The target is a cupin domain-containing protein from Microbacteriaceae: MNDGQGTAAISIIEDVRAGSPLPAEGMGHATVLAHPDVRIVVLSFAAGHILPGHSAPFPLLMQALDGELVVRTAEQEIALRPGAVLRLDAALRHEVEAVIDSRLMLTLMTKK

The starting binder is an antibody Fv: VH: EVQLQQSGTVLARPGASVKMSCEASGYLPFPADTHWVKQRPGQGLEWIGAIHTNNGITSYIQKFKGKAKLTAVTSTTSVYMELSSLTNEDSAVYYCTLTDDITMNEYWGQGTLVTVSA VL: EIVLTQSPVTLSVTPGDSVSLSCRASRDIDVDLHWFQQTSHESPRLLIKYVDHLDSGIPSRFSGSGSGTDFTLSINSVETEDFGMYFCQQSFEIPHTFGGGTKLEIK

Predicted starting complex, target first:
Amino acid sequence: MNDGQGTAAISIIEDVRAGSPLPAEGMGHATVLAHPDVRIVVLSFAAGHILPGHSAPFPLLMQALDGELVVRTAEQEIALRPGAVLRLDAALRHEVEAVIDSRLMLTLMTKK
Amino acid sequence: EVQLQQSGTVLARPGASVKMSCEASGYLPFPADTHWVKQRPGQGLEWIGAIHTNNGITSYIQKFKGKAKLTAVTSTTSVYMELSSLTNEDSAVYYCTLTDDITMNEYWGQGTLVTVSA
Amino acid sequence: EIVLTQSPVTLSVTPGDSVSLSCRASRDIDVDLHWFQQTSHESPRLLIKYVDHLDSGIPSRFSGSGSGTDFTLSINSVETEDFGMYFCQQSFEIPHTFGGGTKLEIK
Repeated sequence: MNDGQGTAAISIIEDVRAGSPLPAEGMGHATVLAHPDVRIVVLSFAAGHILPGHSAPFPLLMQALDGELVVRTAEQEIALRPGAVLRLDAALRHEVEAVIDSRLMLTLMTKK
Repeated sequence: EVQLQQSGTVLARPGASVKMSCEASGYLPFPADTHWVKQRPGQGLEWIGAIHTNNGITSYIQKFKGKAKLTAVTSTTSVYMELSSLTNEDSAVYYCTLTDDITMNEYWGQGTLVTVSA
Repeated sequence: EIVLTQSPVTLSVTPGDSVSLSCRASRDIDVDLHWFQQTSHESPRLLIKYVDHLDSGIPSRFSGSGSGTDFTLSINSVETEDFGMYFCQQSFEIPHTFGGGTKLEIK
């Protein structure tokens, strides 16, 4: 984590899956990157695990790194597979279910 | 919901060290930073430092480098702060706070009172 | 390090009055500004995160506005439980500094 170091022009994460192994059950997590304008977190789901409803105060991107997830809001249910990018508005409540063992990358855009 | 429980009041002599704890309980599905804040009687809030629970990376305000040491136990949700070479200036309430990386929810412990006297 | 300057230092009001508290940052901190309340000998309580997002359970009479360097906490129709200290804090960069506080007291 490197809050306030805006002088570093380049940050590289060689493997976002490192440090976020798939669990036998439930869910694990790791922060991959924390900058003033962006935060990246990887969540690792065992098949069938549901991350209950929550929201973030900033816009959020969701990308499956592997596996398959379902993202549910009050009005929609969206299948999320590797290759797709889902963007959620700030404050939009959602839940996430892993259909199979999955790793989900969350990118929180923390600057307006 | 999430609660932070801090260790009890410390009475210490000048020159000693004290180690205090902050333990989180409740539902914390995302990574978080734990921060420590000092408040002397009748004074404002002073940020000391932070430690990230997943990677243990620490940062400190310059005033507290070498004075405060933050550690975390990876198998639990416990964070510790050790203050060394205590003086009367260290008499204060010390709060731990925890900020969730995704929801940005923030939780505060009840504080640990440290009193340094001869 | 970023300095937050709160004004006024003390604000004396009667319950039912509406008030605004100011926090000014020494540098542009975007929207990384949070407001805390501290009453009596208790821990500070988060009121508003990221300028205008009310924390769970906080009454709607509290609101926030601003961006960049100038920020305002507003209390519409102050109630007796609202008297106490109010602090702003920035999380734009480490160290996450606090303002000096505004004391809201009964006239």

The site combines a largely nonpolar strand surface (V41, L43, L51, L106), its polar neighbours H29, T31 and R39, and loops bearing P36, P57, F58 and both chain ends. Antibody residues carry H: or L: for heavy or light chain, numbered sequentially along each; unprefixed residues are the target's.

All structures and outcomes here are computed, and none has been tested experimentally. Each mutant is compared with the parent, the best design so far.

## Mutant 1

H:D100 in CDR-H3 grazes R39, and L:V31 in CDR-L1 rests on K112. What does H:D100R/L:V31L do?

Prediction: The modelled interface deteriorates sharply, leaving no reliable pose. Arginine may repel R39, though the leucine could also contribute.

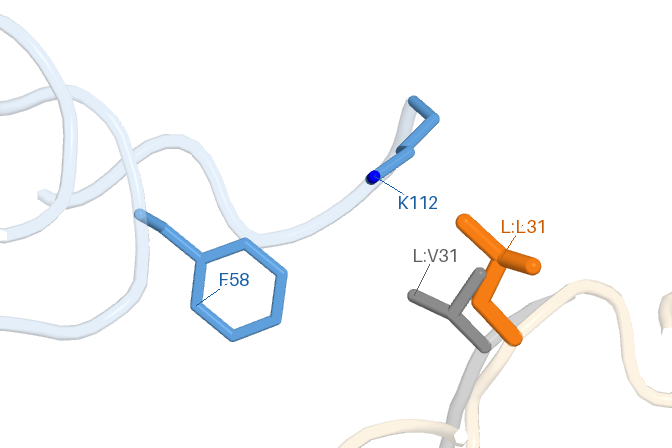
L:V31L near F58 and K112, with the old side chain gray, the new orange and target residues blue. Only one of the repeated predictions is pictured each time, with dashes for its possible hydrogen bonds; the description keeps to bonds found in a majority of the models.

## Mutant 2

H:F30 in CDR-H1 lies against L43, L51 and H54. H:D101 hydrogen-bonds to T31 and forms a salt bridge with R39, while L:I94 touches D3. How does H:F30S/H:D101E/L:I94Q fare?

Prediction: It is expected to reduce affinity greatly, and its placement is uncertain. Serine probably cannot replace the ring's nonpolar packing, but no swap is isolated.

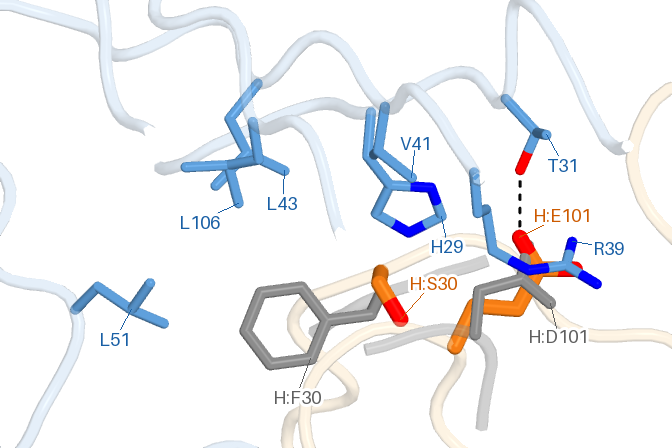
H:D101E and H:F30S near T31, R39, L43 and L51.

## Mutant 3

H:P29 contacts L51 and bonds to H29 through its backbone; L:Y50 in CDR-L2 covers P57 and F58. What follows from H:P29V/L:Y50S?

Prediction: Binding is predicted to weaken severely, with no trustworthy pose. Losing either proline's rigidity or tyrosine's broad face could be responsible.

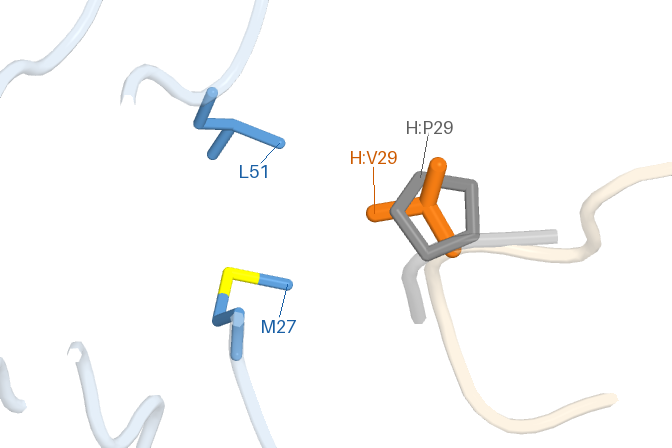
H:P29V near M27 and L51.

## Mutant 4

With H:P29 still against L51 and H29, what about H:P29T alone?

Prediction: This single swap makes the modelled interface deteriorate greatly. Threonine only brushes M27, H29 and L51, and L:D30 loses its bond to the K112 backbone. Proline probably holds CDR-H1 in a shape that fits the strands.

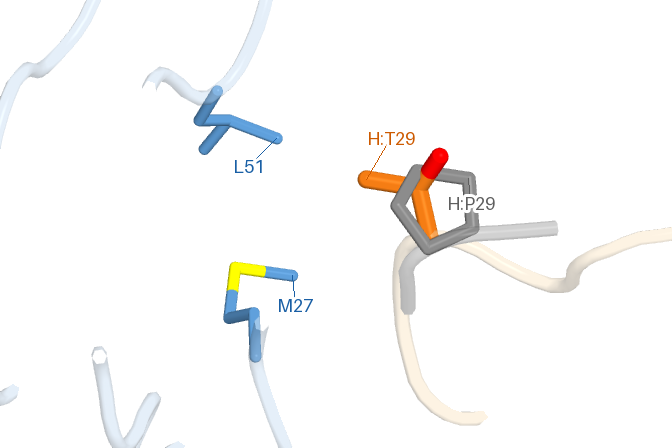
H:P29T near M27 and L51.

## Mutant 5

H:M104 in CDR-H3 sits on P57, and L:D32 skims T110. What happens with H:M104F/L:D32H?

Prediction: The modelled interface improves, and this becomes the parent. Phenylalanine reaches R39, P57 and F58, while histidine leans on P36 and hydrogen-bonds to the P36 and T110 backbones. L:D52 gains a salt bridge to K112, although H:H52 releases T31. The rings plausibly fill space between the target's loops; their separate shares are unknown.

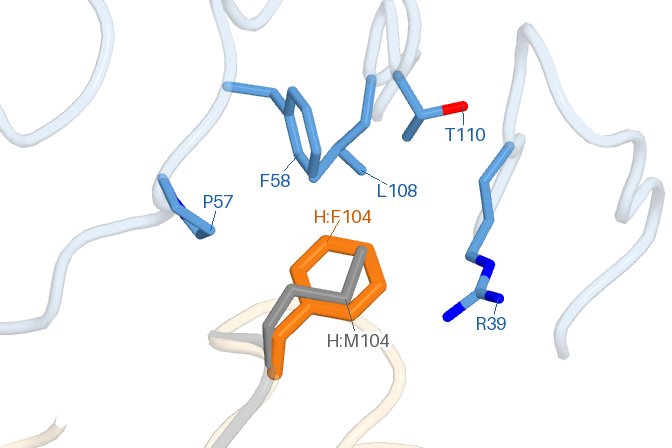
H:M104F near R39, P57 and F58.

## Mutant 6

H:L28 has no steady partner, H:P31 nestles against H29, A30, T31 and V41, and H:D101 pairs with R39. Where does H:L28R/H:P31M/H:D101H lead?

Prediction: It is predicted to weaken binding. Arginine finds no partner, and methionine makes only a backbone bond to H29. Histidine keeps hydrogen bonds to T31 and R39 but not the salt bridge. Lost packing and lost charge pairing are both plausible causes.

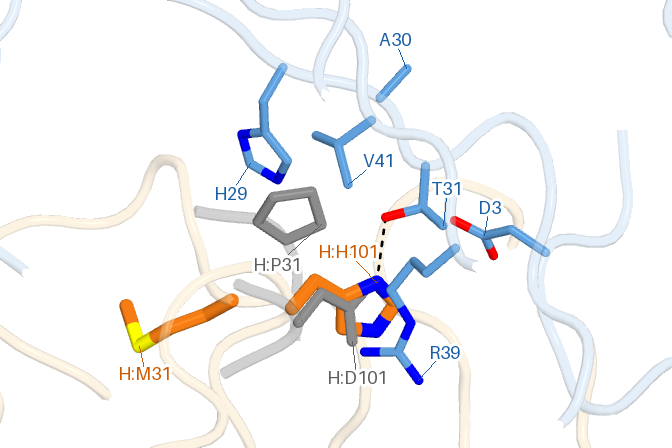
H:D101H and H:P31M near H29, T31, R39 and V41.

## Mutant 7

H:D33 in CDR-H1 lacks steady contact, H:N54 in CDR-H2 bonds to the H29 backbone, and L:V31 touches K112. What comes of H:D33W/H:N54D/L:V31I?

Prediction: The trio is expected to enhance affinity and is carried forward. Tryptophan meets D3, aspartate packs against and hydrogen-bonds to H29, and isoleucine spans F58, K111 and K112. Broader coverage may explain the gain, which belongs to the set.

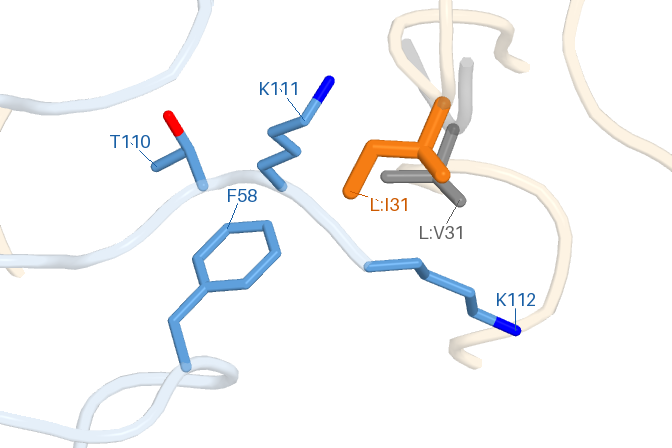
L:V31I near F58, K111 and K112.

## Mutant 8

H:P29 rests on L51, H:D101 engages T31 and R39, and L:F92 in CDR-L3 contacts T7 and P36. How does H:P29A/H:D101F/L:F92R compare?

Prediction: The modelled interface deteriorates. Alanine makes only glancing contacts, and arginine retains just P36. Phenylalanine lies against T31, A34, R39 and V41 but gives up the salt bridge and T31 bond. H:Y27 also leaves P52, suggesting a disturbed CDR-H1.

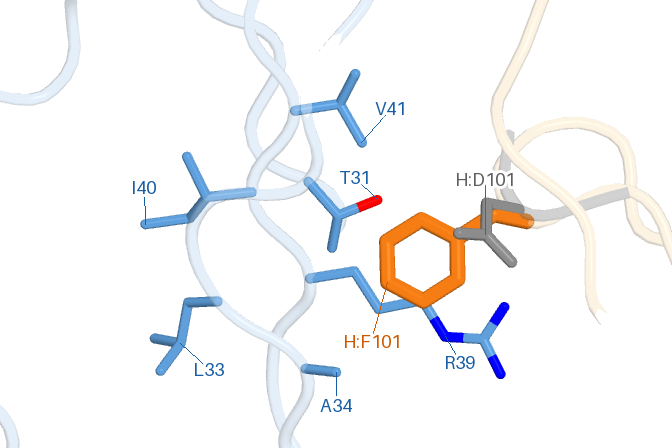
H:D101F near T31, A34, R39 and V41.

## Mutant 9

L:H32 bonds to the P36 and T110 backbones, whereas framework residue L:K49 and CDR-L2's L:D52 now have no steady partners. What does L:H32Y/L:K49Y/L:D52E bring?

Prediction: The swaps are expected to reduce affinity. L:Y32 keeps T110 and reaches M1 but abandons P36; L:Y49 finds no partner, and L:E52 grazes K112. Histidine may be better shaped to bridge the two loops.

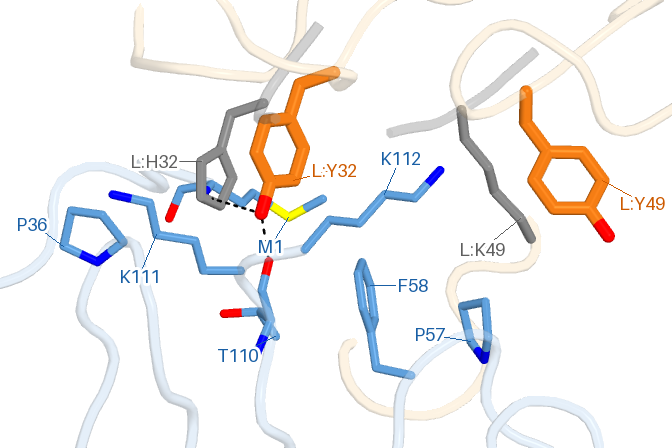
L:H32Y and L:K49Y near M1, P36, F58 and T110.

## Mutant 10

H:D100 makes only slight contact with R39. What is the effect of H:D100E, which lengthens it while keeping its charge?

Prediction: Binding is predicted to weaken. Glutamate holds no steady contact, and H:F30 loses M27 while L:H53 gains F58. These shifts explain little; aspartate may help shape CDR-H3.

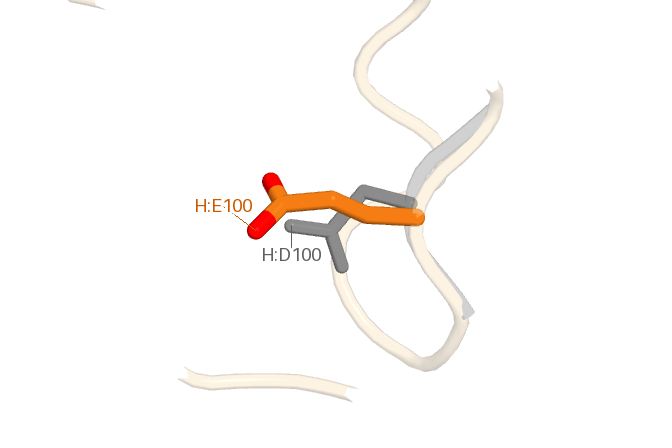
H:D100E, with no target residue close enough to draw.

## Mutant 11

H:F104 touches R39, P57, F58 and T110, and L:H32 links P36 with T110. What about H:F104M/L:H32N?

Prediction: The modelled interface deteriorates. Methionine contacts P57, F58 and L108 but misses R39 and T110, and asparagine merely brushes M1. New CDR-L3 hydrogen bonds to N2 and D3 apparently cannot compensate for removing both rings.

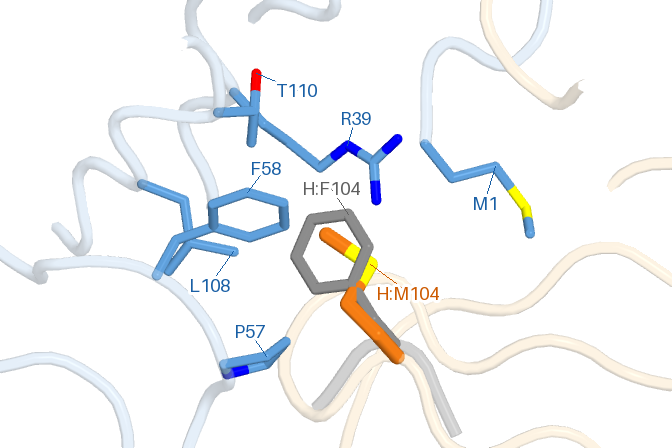
H:F104M near R39, P57, F58, L108 and T110.

## Mutant 12

H:F30 lies among M27, L43, L51 and H54, H:P31 meets H29, A30 and V41, and L:S91 has no steady partner. What results from H:F30Y/H:P31L/L:S91G?

Prediction: A large reduction in affinity is expected. Tyrosine keeps L43 and L51 and hydrogen-bonds to H54, leucine retains only H29, and glycine stays out of contact. H:P29 loses L51 and H:D54 loses H29, so CDR-H1 may have shifted on the strands.

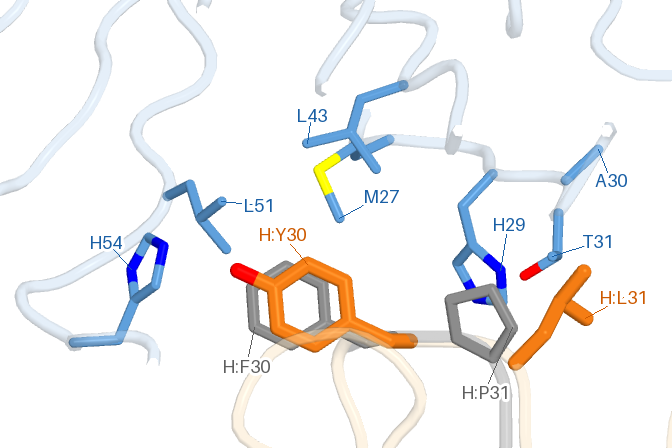
H:F30Y and H:P31L near H29, L43, L51 and H54.

## Mutant 13

H:I102 in CDR-H3 presses on V41, L43 and L106. What does H:I102V, one carbon smaller, do?

Prediction: It is predicted to strengthen binding, and becomes the parent. Valine keeps V41 and L106 but loses L43. The contacts alone do not explain the gain; a smaller side chain may seat more comfortably.

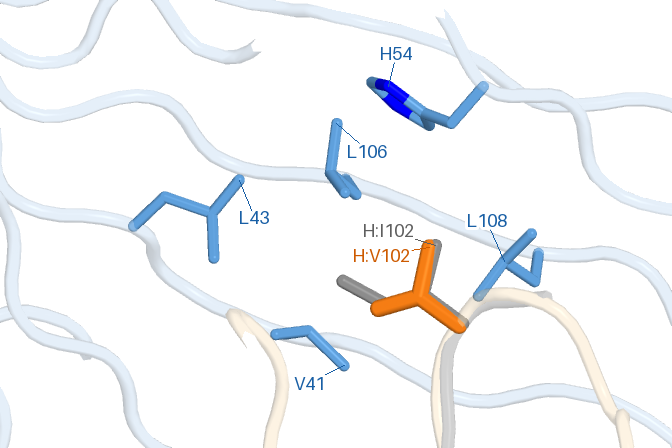
H:I102V near V41, L43 and L106.

## Mutant 14

Neighbouring H:T103 skims S55, A56 and P57. How does H:T103V, trading hydroxyl for methyl, turn out?

Prediction: The modelled interface deteriorates. Valine settles against H54 and S55, but H:F104 loses L108 and T110, and L:I94 loses D3. The new packing may pull CDR-H3 out of position.

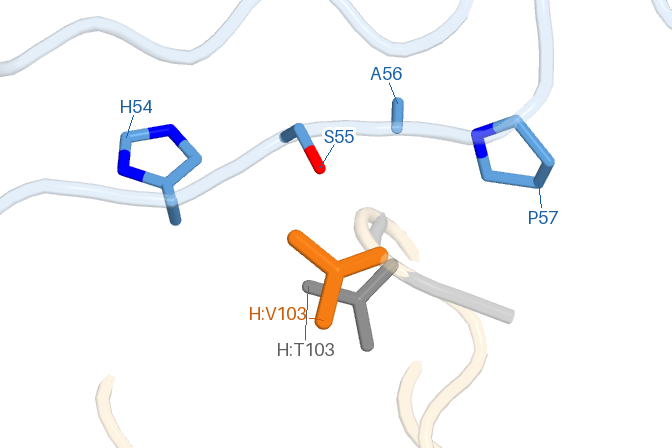
H:T103V near H54, S55, A56 and P57.

## Mutant 15

H:P31 fits against H29, A30, T31 and V41, and H:T103 borders S55 to P57. What follows from H:P31S/H:T103I?

Prediction: The pair is predicted to weaken binding greatly. Serine hydrogen-bonds to H29 but forfeits proline's packing. Isoleucine meets H54, while H:F104 again loses T110 and H:D101 stops packing against R39. Both loops may be unsettled.

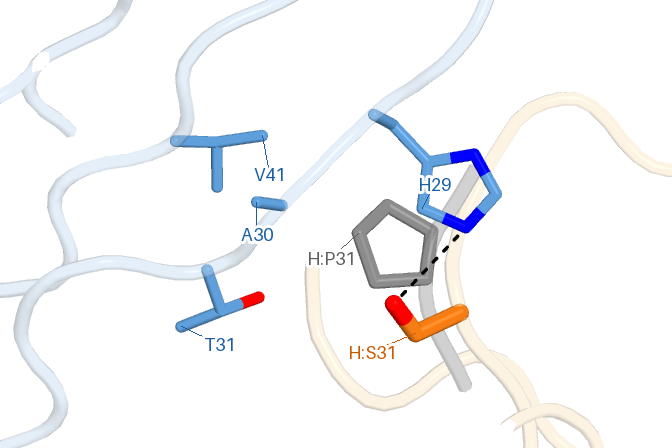
H:P31S near H29, A30, T31 and V41.

## Mutant 16

H:F104 contacts R39, P57, F58, L108 and T110; L:S91 grazes N2, and L:F92 rests on P36. What does H:F104Y/L:S91V/L:F92Y do?

Prediction: The modelled interface is about unchanged, and the parent stays. Both tyrosines preserve the phenylalanines' contacts, L:Y92 adds a backbone bond to N2, and valine has no steady partner. The hydroxyls appear tolerated in this combination.

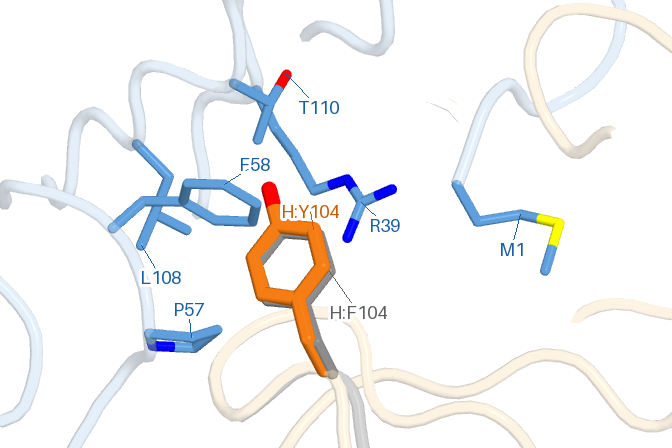
H:F104Y near R39, P57, F58, L108 and T110.

## What the target wants

The best design is mutant 13, carrying H:D33W/H:N54D/H:I102V/H:M104F/L:V31I/L:D32H: VH: EVQLQQSGTVLARPGASVKMSCEASGYLPFPAWTHWVKQRPGQGLEWIGAIHTDNGITSYIQKFKGKAKLTAVTSTTSVYMELSSLTNEDSAVYYCTLTDDVTFNEYWGQGTLVTVSA VL: EIVLTQSPVTLSVTPGDSVSLSCRASRDIDIHLHWFQQTSHESPRLLIKYVDHLDSGIPSRFSGSGSGTDFTLSINSVETEDFGMYFCQQSFEIPHTFGGGTKLEIK

Its modelled interface is confidently placed and greatly improved over the start. In it, H:W33, H:H35, H:A50 and L:H96 gather around M1, although chain ends are often mobile and these contacts deserve caution.

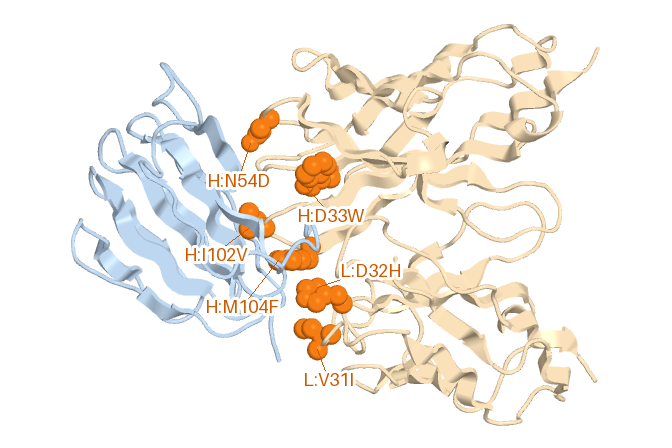
The final complex, with the target pale blue, the binder pale orange and changed side chains as orange spheres.

On the strands, the predictions favor a rigid, nonpolar CDR-H1: H:P29 on L51, H:F30 on L43 and L51, and H:P31 against H29 to T31 and V41. Beside it they favor compact valine at H:102 on V41 and L106, and aspartate at H:101 for T31 and R39.

Among the loops, they favor an aromatic ring at H:104 against R39, P57 and F58, and histidine at L:32 bridging P36 and T110. H:W33 at the N-terminus, H:D54 at H29 and L:I31 by F58 and the terminal lysines are favored as a group.

The swaps to avoid most clearly are H:P29T, H:D100E and H:T103V, each unfavorable alone. Replacing H:F30, H:P31 or H:D101 also looks risky, though each was changed only alongside other swaps. Throughout, the predictions favor new contacts that leave the existing ones in place.